Designing an antibody Fv against Nicotiana SKP1-like protein 11

This site on SKP1-like protein 11 from Nicotiana poses a problem of mixed chemistry. Acidic, basic and hydrophobic side chains lie close together across helices, loops and a strand, so a binder must cover greasy surface while finding partners for the polar groups it shields from water.

Target sequence: MSSEKLLTLKTSDGAEFQIEEAVAVRSQLIKNMAEAEGAIHLPNVRSDTMIKVIEYWKKHSEKGISEDELNNFDKNLVKLHHSDLFELVVAANFLADR

Starting Fv: VH: QVQLQESGPGLVEPSGTLSLTCAVSGGSISSGYIWTWVRQTPGTGLEWIGEIYVGLGFLYNPSLKSRVTISVDKSKNQFSLKLSSVIAADTAAYYCARSDIYERYFQYWGQGTLVTVSS VL: DIQMTQSPSSLSASVGDRVSITCRASQNISDKLNWYQQKPGKAPKLLINAASNLQSGVPSRVSGSGSGTDFTLTISSLQSEDFATYYCQQSDRRPLTFGQGTKVEIK

Predicted structure:
Amino acid sequence: MSSEKLLTLKTSDGAEFQIEEAVAVRSQLIKNMAEAEGAIHLPNVRSDTMIKVIEYWKKHSEKGISEDELNNFDKNLVKLHHSDLFELVVAANFLADR
Amino acid sequence: QVQLQESGPGLVEPSGTLSLTCAVSGGSISSGYIWTWVRQTPGTGLEWIGEIYVGLGFLYNPSLKSRVTISVDKSKNQFSLKLSSVIAADTAAYYCARSDIYERYFQYWGQGTLVTVSS
Amino acid sequence: DIQMTQSPSSLSASVGDRVSITCRASQNISDKLNWYQQKPGKAPKLLINAASNLQSGVPSRVSGSGSGTDFTLTISSLQSEDFATYYCQQSDRRPLTFGQGTKVEIK
Repeated sequence: MSSEKLLTLKTSDGAEFQIEEAVAVRSQLIKNMAEAEGAIHLPNVRSDTMIKVIEYWKKHSEKGISEDELNNFDKNLVKLHHSDLFELVVAANFLADR
Repeated sequence: QVQLQESGPGLVEPSGTLSLTCAVSGGSISSGYIWTWVRQTPGTGLEWIGEIYVGLGFLYNPSLKSRVTISVDKSKNQFSLKLSSVIAADTAAYYCARSDIYERYFQYWGQGTLVTVSS
Repeated sequence: DIQMTQSPSSLSASVGDRVSITCRASQNISDKLNWYQQKPGKAPKLLINAASNLQSGVPSRVSGSGSGTDFTLTISSLQSEDFATYYCQQSDRRPLTFGQGTKVEIK
């Protein structure tokens, strides 16, 4: 079995997520926090946004995914209400931030 | 078409644990949807209990948080609700439902099951 | 938590009447408002999502409007199958919350 290390993320509204470290490495912030023990607290990201971010990371890390499937996923993201898309961009920048 | 069906004991003693199962047919529980429990009483109306995104995460209503557990059995294509330390106010019709990650509307519901907390 | 307040709590109407039910959110929820119909002993049935999007199989006499905090469900010509309880539900923030319901009764 390849590495299956799971990270526990807790969002600002109290949701709890478990994701593979390999999926979360797109976030420099989470990479840095994963070196510490315990759950990773994300005080600026709520659960609705985190779900979409995680699905984005999983889709863009998925081996063997077709170009058509990626394009369809990305098209559905841009259909989000303007305020939700803006929140998603802000969260993605926060999670990637250096 | 996806179909959902609740099952479990209809009567629970006070301070006991309410335990329900939702059987999913016509689709996979692992298909990337959000699986939800909702309850309904004449006094409080419809109340969202919590949700699970299979293999990824969960969120519970803060008003019930310490008493609620939602779990999944992938091999049986089912998800379950446990509500501990029940009181009379937990007497309700309990529904399971499904939504997607983009919009939180519930197109698919179970038929509902009444659970009575005995006095 | 976002409180959803419906009015009226009940109404009596005749077949052919135009009826409207309002739903007010305690904060701006954009268009993230859904409407359900429920008949006794049955699960809620989704009628409208995103304030105004009519679900497949729902008659065109049913419509929804509004944005922000104030939303309306309208049945333009009431039919016998429309006597039910109607609920709004916001999907902007968890916990997801429902209005208290509006019972539409035959006059």

Residues are numbered sequentially along each chain, without an antibody numbering scheme. All structures and binding outcomes here are computed predictions, and none has been measured. Each candidate is made from and compared with the best design so far, called the working design.

1. Does light-chain Arg93Gln tend to improve or spoil binding? Result: It is predicted to do neither, and the swap is not kept. Light-chain Arg93, in CDR-L3, rests against target Arg46, bringing two positive charges together. Glutamine removes that repulsion but also most of the contact, so the gain and loss may cancel.

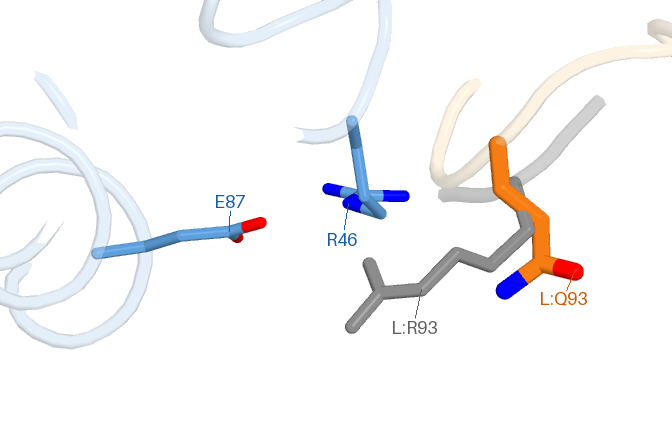
Light-chain Arg93Gln, with the old side chain in gray, the new one in orange, and target Arg46 and Glu87 in blue. Each close-up shows one of several predicted models, with close polar atoms joined by dashes; the discussion ignores those that don't recur across predictions.

2. Do heavy-chain Trp35Leu and light-chain Asp31Tyr and Lys32Tyr together hurt binding? Result: No, they are predicted to help, and this becomes the working design. In CDR-L1, Lys32 forms a salt bridge with target Asp84 but sits near the positive target Arg46. Tyrosine hydrogen-bonds to and lies against the same aspartate without that repulsion. Light-chain Tyr31 adds packing and a hydrogen bond at target His81, while heavy-chain position 35, in CDR-H1, has no steady target contact before or after. The light-chain changes are a plausible explanation, but no swap is tested alone.

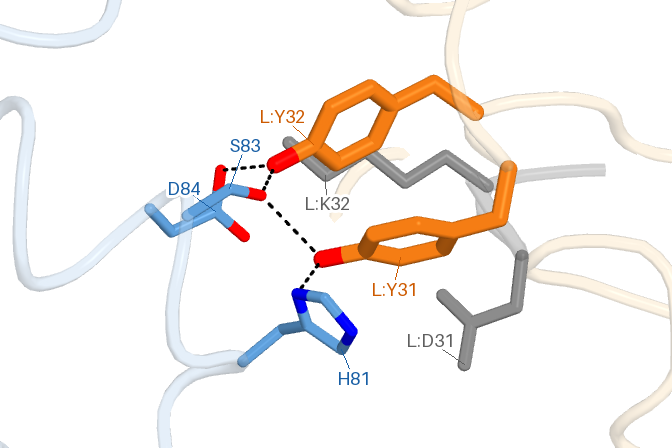
Light-chain Lys32Tyr and Asp31Tyr beside target His81, Ser83 and Asp84.

3. Do heavy-chain Tyr102Gly and light-chain Arg93Gln make a weaker binder? Result: Yes, a far weaker one by prediction, so the working design stands. Heavy-chain Tyr102, in CDR-H3, nestles against target Lys52, Leu77 and Leu80. Glycine loses the leucine contacts and may also loosen the loop. Light-chain Gln93 again only grazes target Arg46, and since that swap is neutral in candidate 1, the missing ring is the likelier cause.

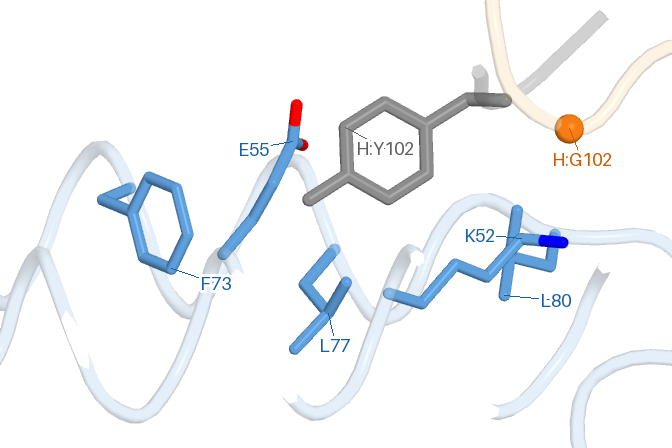
Heavy-chain Tyr102Gly among target Lys52, Glu55, Phe73, Leu77 and Leu80.

4. Is light-chain Arg94Lys expected to improve, impair or maintain binding? Result: It likely improves binding, and the swap joins the working design. Light-chain Arg94, in CDR-L3, pairs with target Asp48 in the starting design, but by this stage it only brushes target Asp13, Ser47 and Asp48. Lysine restores the salt bridge. Both residues are positive, so the advantage probably lies in how the shorter side chain places its charge.

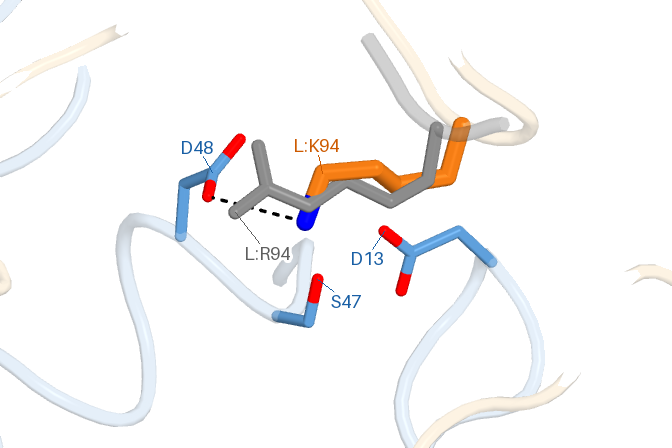
Light-chain Arg94Lys near target Asp13, Ser47 and Asp48.

5. Do heavy-chain Phe58Ile and light-chain Tyr32Arg tend to improve or spoil binding? Result: They tend to spoil predicted binding, and neither is kept. Heavy-chain Phe58, in CDR-H2, makes a backbone-to-backbone hydrogen bond with Glu16 of the target's strand, which is lost with isoleucine. Light-chain Arg32 gains salt bridges to target Asp84 and Glu87, but gives up the ring's packing and puts a positive charge near target Arg46. Either swap could be responsible, and new salt bridges evidently do not guarantee a gain.

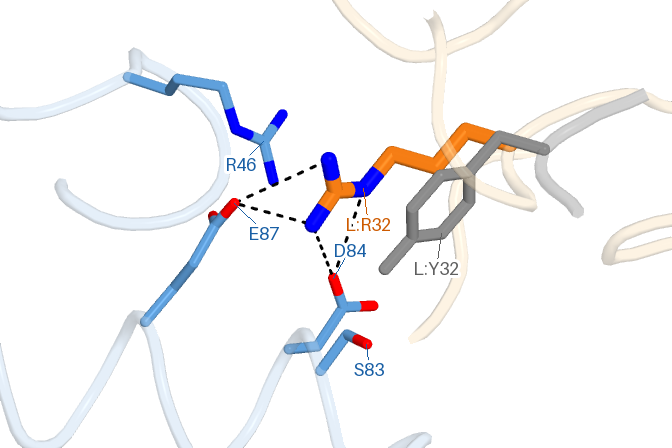
Light-chain Tyr32Arg with target Arg46, Ser83, Asp84 and Glu87.

6. Would heavy-chain Phe58Thr and Arg104Tyr hurt binding? Result: Yes, predicted binding suffers greatly, and both are dropped. In the working design, Arg104 of CDR-H3 forms salt bridges with target Asp48, Asp84 and Glu87, which uncharged tyrosine cannot do. Threonine replaces the CDR-H2 ring that lies against target Glu16. The candidate cannot be placed reliably on the target, so its contacts are unknown and the blame cannot be divided.

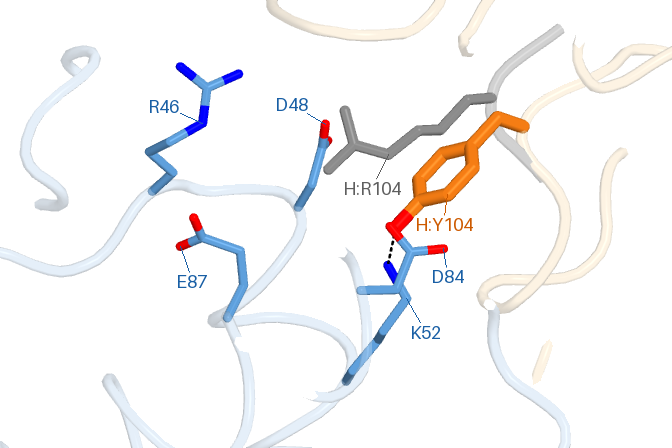
Heavy-chain Arg104Tyr with target Arg46, Asp48, Lys52, Asp84 and Glu87.

7. Does light-chain Lys94Ser make a weaker binder? Result: Yes, it is modelled as much weaker, so lysine stays. Serine is short and uncharged, and the salt bridge to target Asp48 gives way to glancing contacts. Heavy-chain packing against target Asp13 and Leu77 also disappears. This single swap shows that the position matters, probably because it supplies a positive charge within reach of target Asp48.

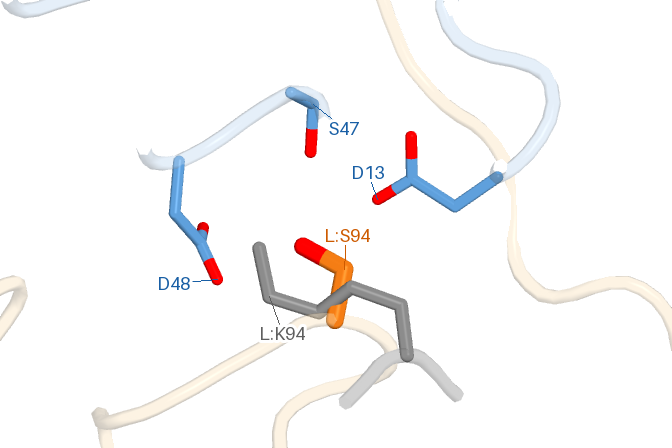
Light-chain Lys94Ser near target Asp13, Ser47 and Asp48.

8. Are light-chain Tyr32Gln and Arg93Phe expected to improve, impair or maintain binding? Result: They likely maintain it, and the working design is unchanged. Glutamine loses the ring's packing against target Ser83 and Asp84 but preserves the hydrogen bond to that aspartate, which light-chain Tyr31 now bonds as well. Phenylalanine removes the like charge near target Arg46 and makes little contact. A ring at light-chain position 32 seems dispensable in this combination, perhaps because the hydrogen bond survives.

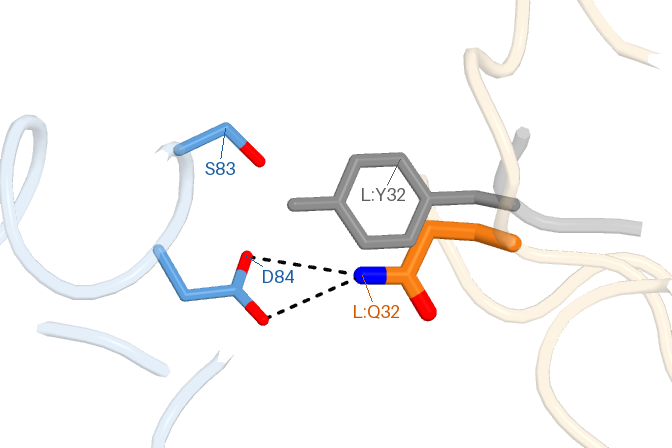
Light-chain Tyr32Gln beside target Ser83 and Asp84.

9. Do light-chain Tyr31Asp and Asp92Trp tend to improve or spoil binding? Result: They tend to improve computed binding, and both enter the working design. Light-chain position 31 returns to aspartate, now touching and hydrogen-bonding to target His81, as light-chain Tyr32 also begins to do. In CDR-L3, Trp92 loses a backbone hydrogen bond to target Arg46 and has no lasting target contact. Any benefit from it is presumably indirect, perhaps through loop shape or the removal of a negative charge near the acidic helix. The effects of the two swaps cannot be separated.

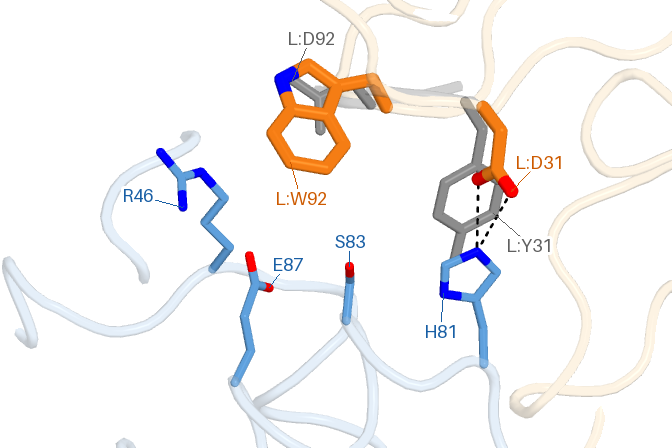
Light-chain Tyr31Asp and Asp92Trp with target Arg46, His81, Ser83 and Glu87.

10. Do heavy-chain Ser31Thr and light-chain Tyr32Asp hurt binding? Result: Yes, predicted binding suffers, and the pair is set aside. Light-chain Tyr32 lies across target His81, Ser83 and Asp84, with hydrogen bonds to the histidine and aspartate. Its replacement holds none of these contacts and may be repelled by target Asp84. Heavy-chain position 31, in CDR-H1, only skims the target with either residue, which points toward the light-chain swap.

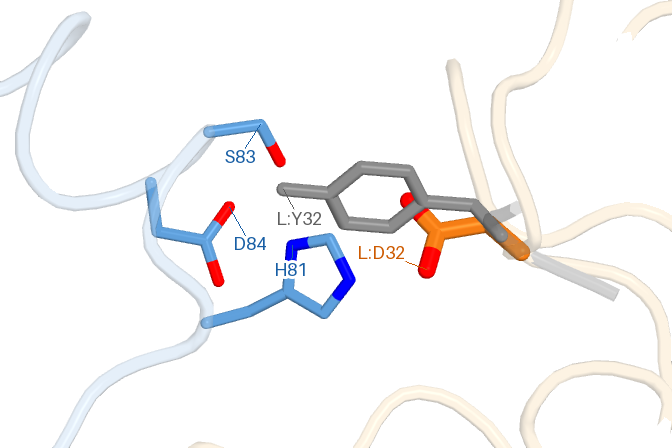
Light-chain Tyr32Asp beside target His81, Ser83 and Asp84.

11. Does heavy-chain Tyr53Phe make a weaker binder? Result: No, predicted binding is essentially unchanged, and tyrosine stays. In CDR-H2, either ring rests on target Phe17 and Ile51, and phenylalanine also meets target Ser47. The hydroxyl appears to add little at this hydrophobic patch.

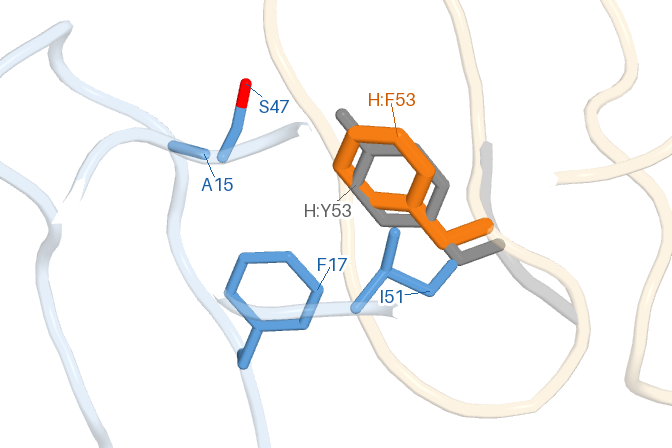
Heavy-chain Tyr53Phe among target Ala15, Phe17, Ser47 and Ile51.

12. Is heavy-chain Arg104Lys expected to improve, impair or maintain binding? Result: It likely maintains binding, and arginine is retained. Both side chains press against target Asp48 and form salt bridges with target Asp48 and Asp84. A positive charge on a long arm seems to matter more here than the group carrying it.

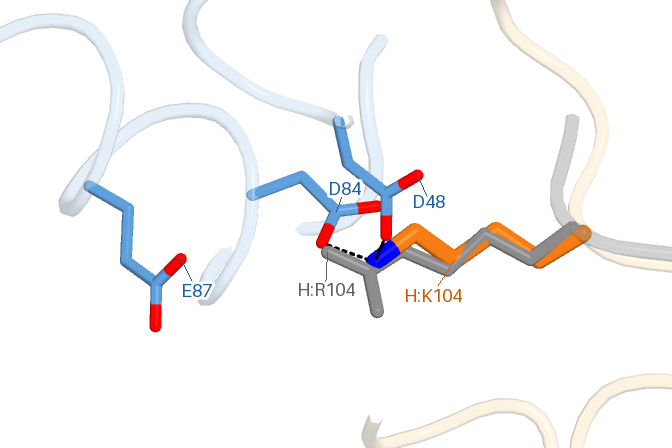
Heavy-chain Arg104Lys with target Asp48, Asp84 and Glu87.

13. Does heavy-chain Phe58Gln tend to improve or spoil binding? Result: In the prediction it seems to do neither, so it is not adopted. Glutamine gives up the packing against target Glu16 but keeps the hydrogen bond between the backbones, while heavy-chain Leu56 gains contact with target Phe17. This suggests that backbone pairing counts for more than the ring.

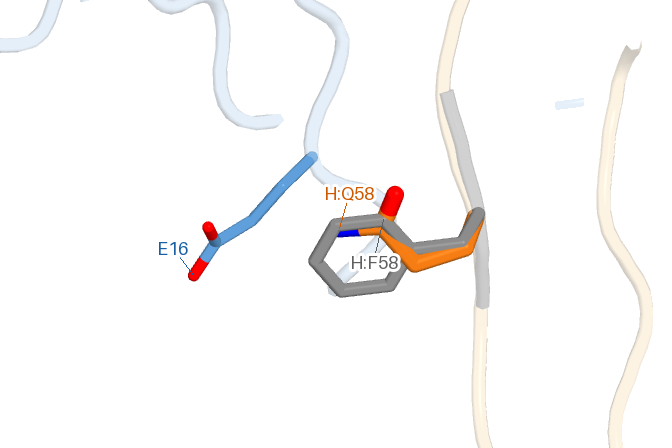
Heavy-chain Phe58Gln beside target Glu16.

14. Would light-chain Asp31Glu, Tyr32Ser and Arg93Lys hurt binding? Result: Yes, modelled binding suffers severely, and none is kept. Light-chain Glu31 and Ser32 both disengage, giving up the CDR-L1 contacts with target His81, Ser83 and Asp84. Light-chain Lys93 hardly reaches target Arg46 and lacks the salt bridge that arginine now makes with target Glu87. The loss probably reflects these neighbouring contacts failing together, though each swap's share is unknown.

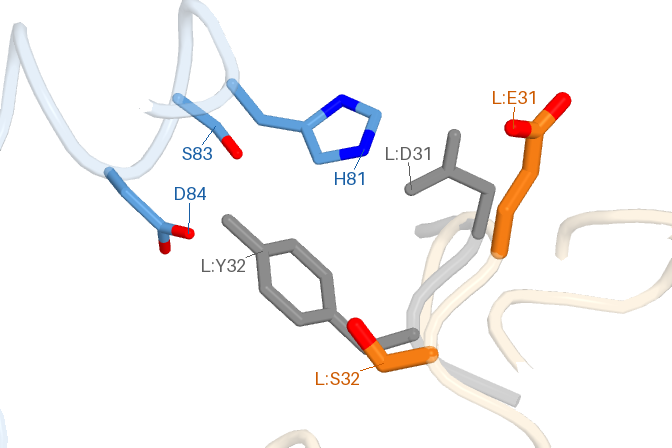
Light-chain Tyr32Ser and Asp31Glu beside target His81, Ser83 and Asp84.

15. Do heavy-chain Gly57Asn and Tyr102Val, with light-chain Asp31Asn, make a weaker binder? Result: Yes, a far weaker one is predicted, and the working design stands. No dependable bound arrangement emerges, so only the old contacts offer clues. Valine may be too short to reach target Lys52, Leu77 and Leu80 as tyrosine does. Heavy-chain Gly57 scarcely meets the target but may permit a backbone shape that CDR-H2 needs, and light-chain Asp31 bonds to target His81. Any of the swaps could contribute.

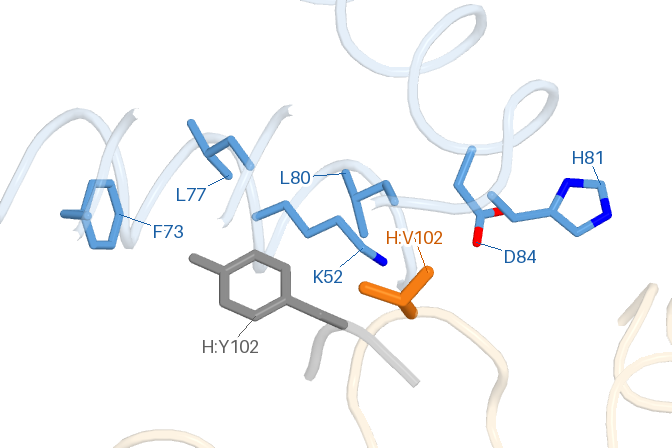
Heavy-chain Tyr102Val, laid onto the earlier design's pose, with target Lys52, Phe73, Leu77, Leu80, His81 and Asp84.

16. Is heavy-chain Tyr102Leu expected to improve, impair or maintain binding? Result: It likely maintains binding, and tyrosine remains. Leucine still sits against target Lys52 and Leu80, and trades target Leu77 for Asn76. Together with the glycine and valine candidates, this suggests a need for enough hydrophobic bulk and reach, with or without a ring.

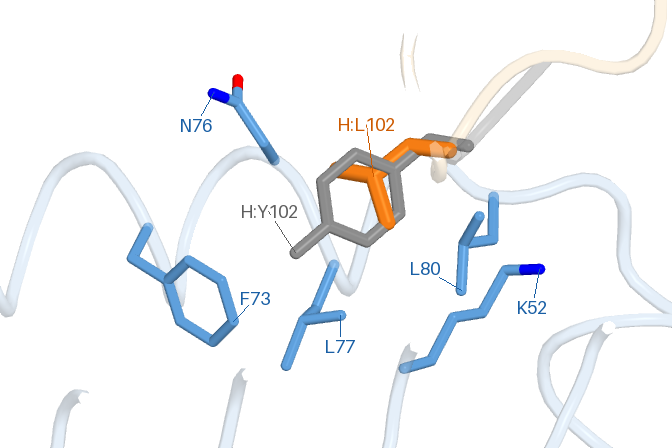
Heavy-chain Tyr102Leu among target Lys52, Phe73, Asn76, Leu77 and Leu80.

17. Do heavy-chain Tyr53Asp and light-chain Tyr32Asn tend to improve or spoil binding? Result: They spoil predicted binding by a wide margin and are discarded. Aspartate replaces the ring on target Phe17 and Ile51 with a short, charged group that makes almost no contact. Asparagine only brushes target His81 and Ser83, and misses the hydrogen bond to target Asp84 that the longer glutamine keeps in candidate 8. Both losses plausibly contribute.

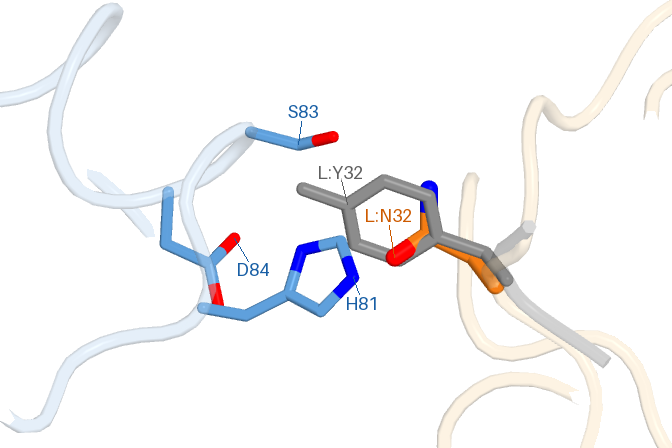
Light-chain Tyr32Asn beside target His81, Ser83 and Asp84.

18. Does heavy-chain Phe58Tyr hurt binding? Result: No, it is predicted to be essentially neutral, and phenylalanine stays. Tyrosine preserves the packing and backbone pairing with target Glu16 and adds another hydrogen bond to it, while heavy-chain Ile101 loses its packing against target Lys52. The new bond brings no net gain, possibly because it merely replaces bonds to water.

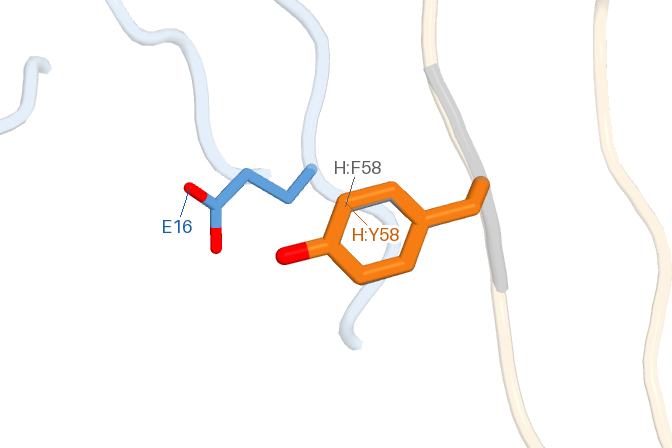
Heavy-chain Phe58Tyr beside target Glu16.

The best design overall is candidate 9. It differs from the start by heavy-chain Trp35Leu and light-chain Lys32Tyr, Asp92Trp and Arg94Lys. It is predicted to bind far better than the starting design, with moderate confidence in the modelled interface.

Final Fv: VH: QVQLQESGPGLVEPSGTLSLTCAVSGGSISSGYILTWVRQTPGTGLEWIGEIYVGLGFLYNPSLKSRVTISVDKSKNQFSLKLSSVIAADTAAYYCARSDIYERYFQYWGQGTLVTVSS VL: DIQMTQSPSSLSASVGDRVSITCRASQNISDYLNWYQQKPGKAPKLLINAASNLQSGVPSRVSGSGSGTDFTLTISSLQSEDFATYYCQQSWRKPLTFGQGTKVEIK

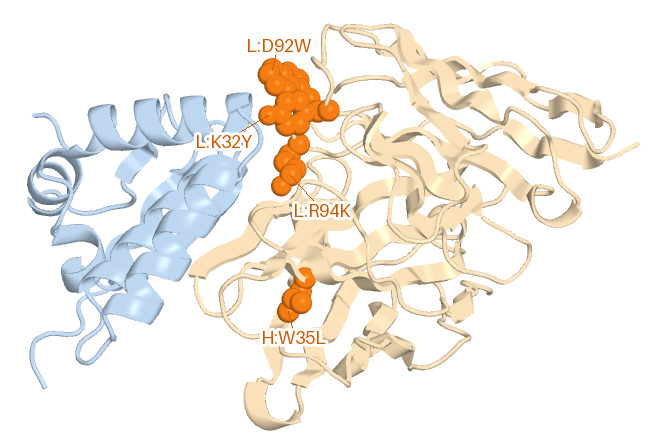
The whole final complex, with the target in pale blue, the binder in pale orange and side chains that differ from the start as orange spheres.

What does this target want from a binder? The predictions favor well-placed positive charges facing its aspartates: lysine at light-chain 94 for target Asp48, and arginine or lysine at heavy-chain 104 for target Asp48 and Asp84. At light-chain 32 they favor a neutral side chain long enough to hydrogen-bond to target Asp84. Tyrosine does so while joining light-chain Asp31 at target His81, and glutamine is tolerated in one combination.

On the hydrophobic patches, the predictions favor a ring at heavy-chain 53 against target Phe17 and Ile51, and tyrosine or leucine at heavy-chain 102 against target Lys52 and Leu80. Heavy-chain Leu56, Leu59 and Ile101 add packing, though no candidate varies them. The backbones of heavy-chain 56 and 58 pair with target Gln18 and Glu16, and phenylalanine, tyrosine or glutamine serves at the latter binder position.

The clearest choice to avoid is serine at light-chain 94. From combined swaps, and so less certainly, the predictions also disfavor aspartate at heavy-chain 53, beta-branched residues at heavy-chain 58, glycine or valine at heavy-chain 102, loss of the charge at heavy-chain 104, and short or charged side chains at light-chain 32.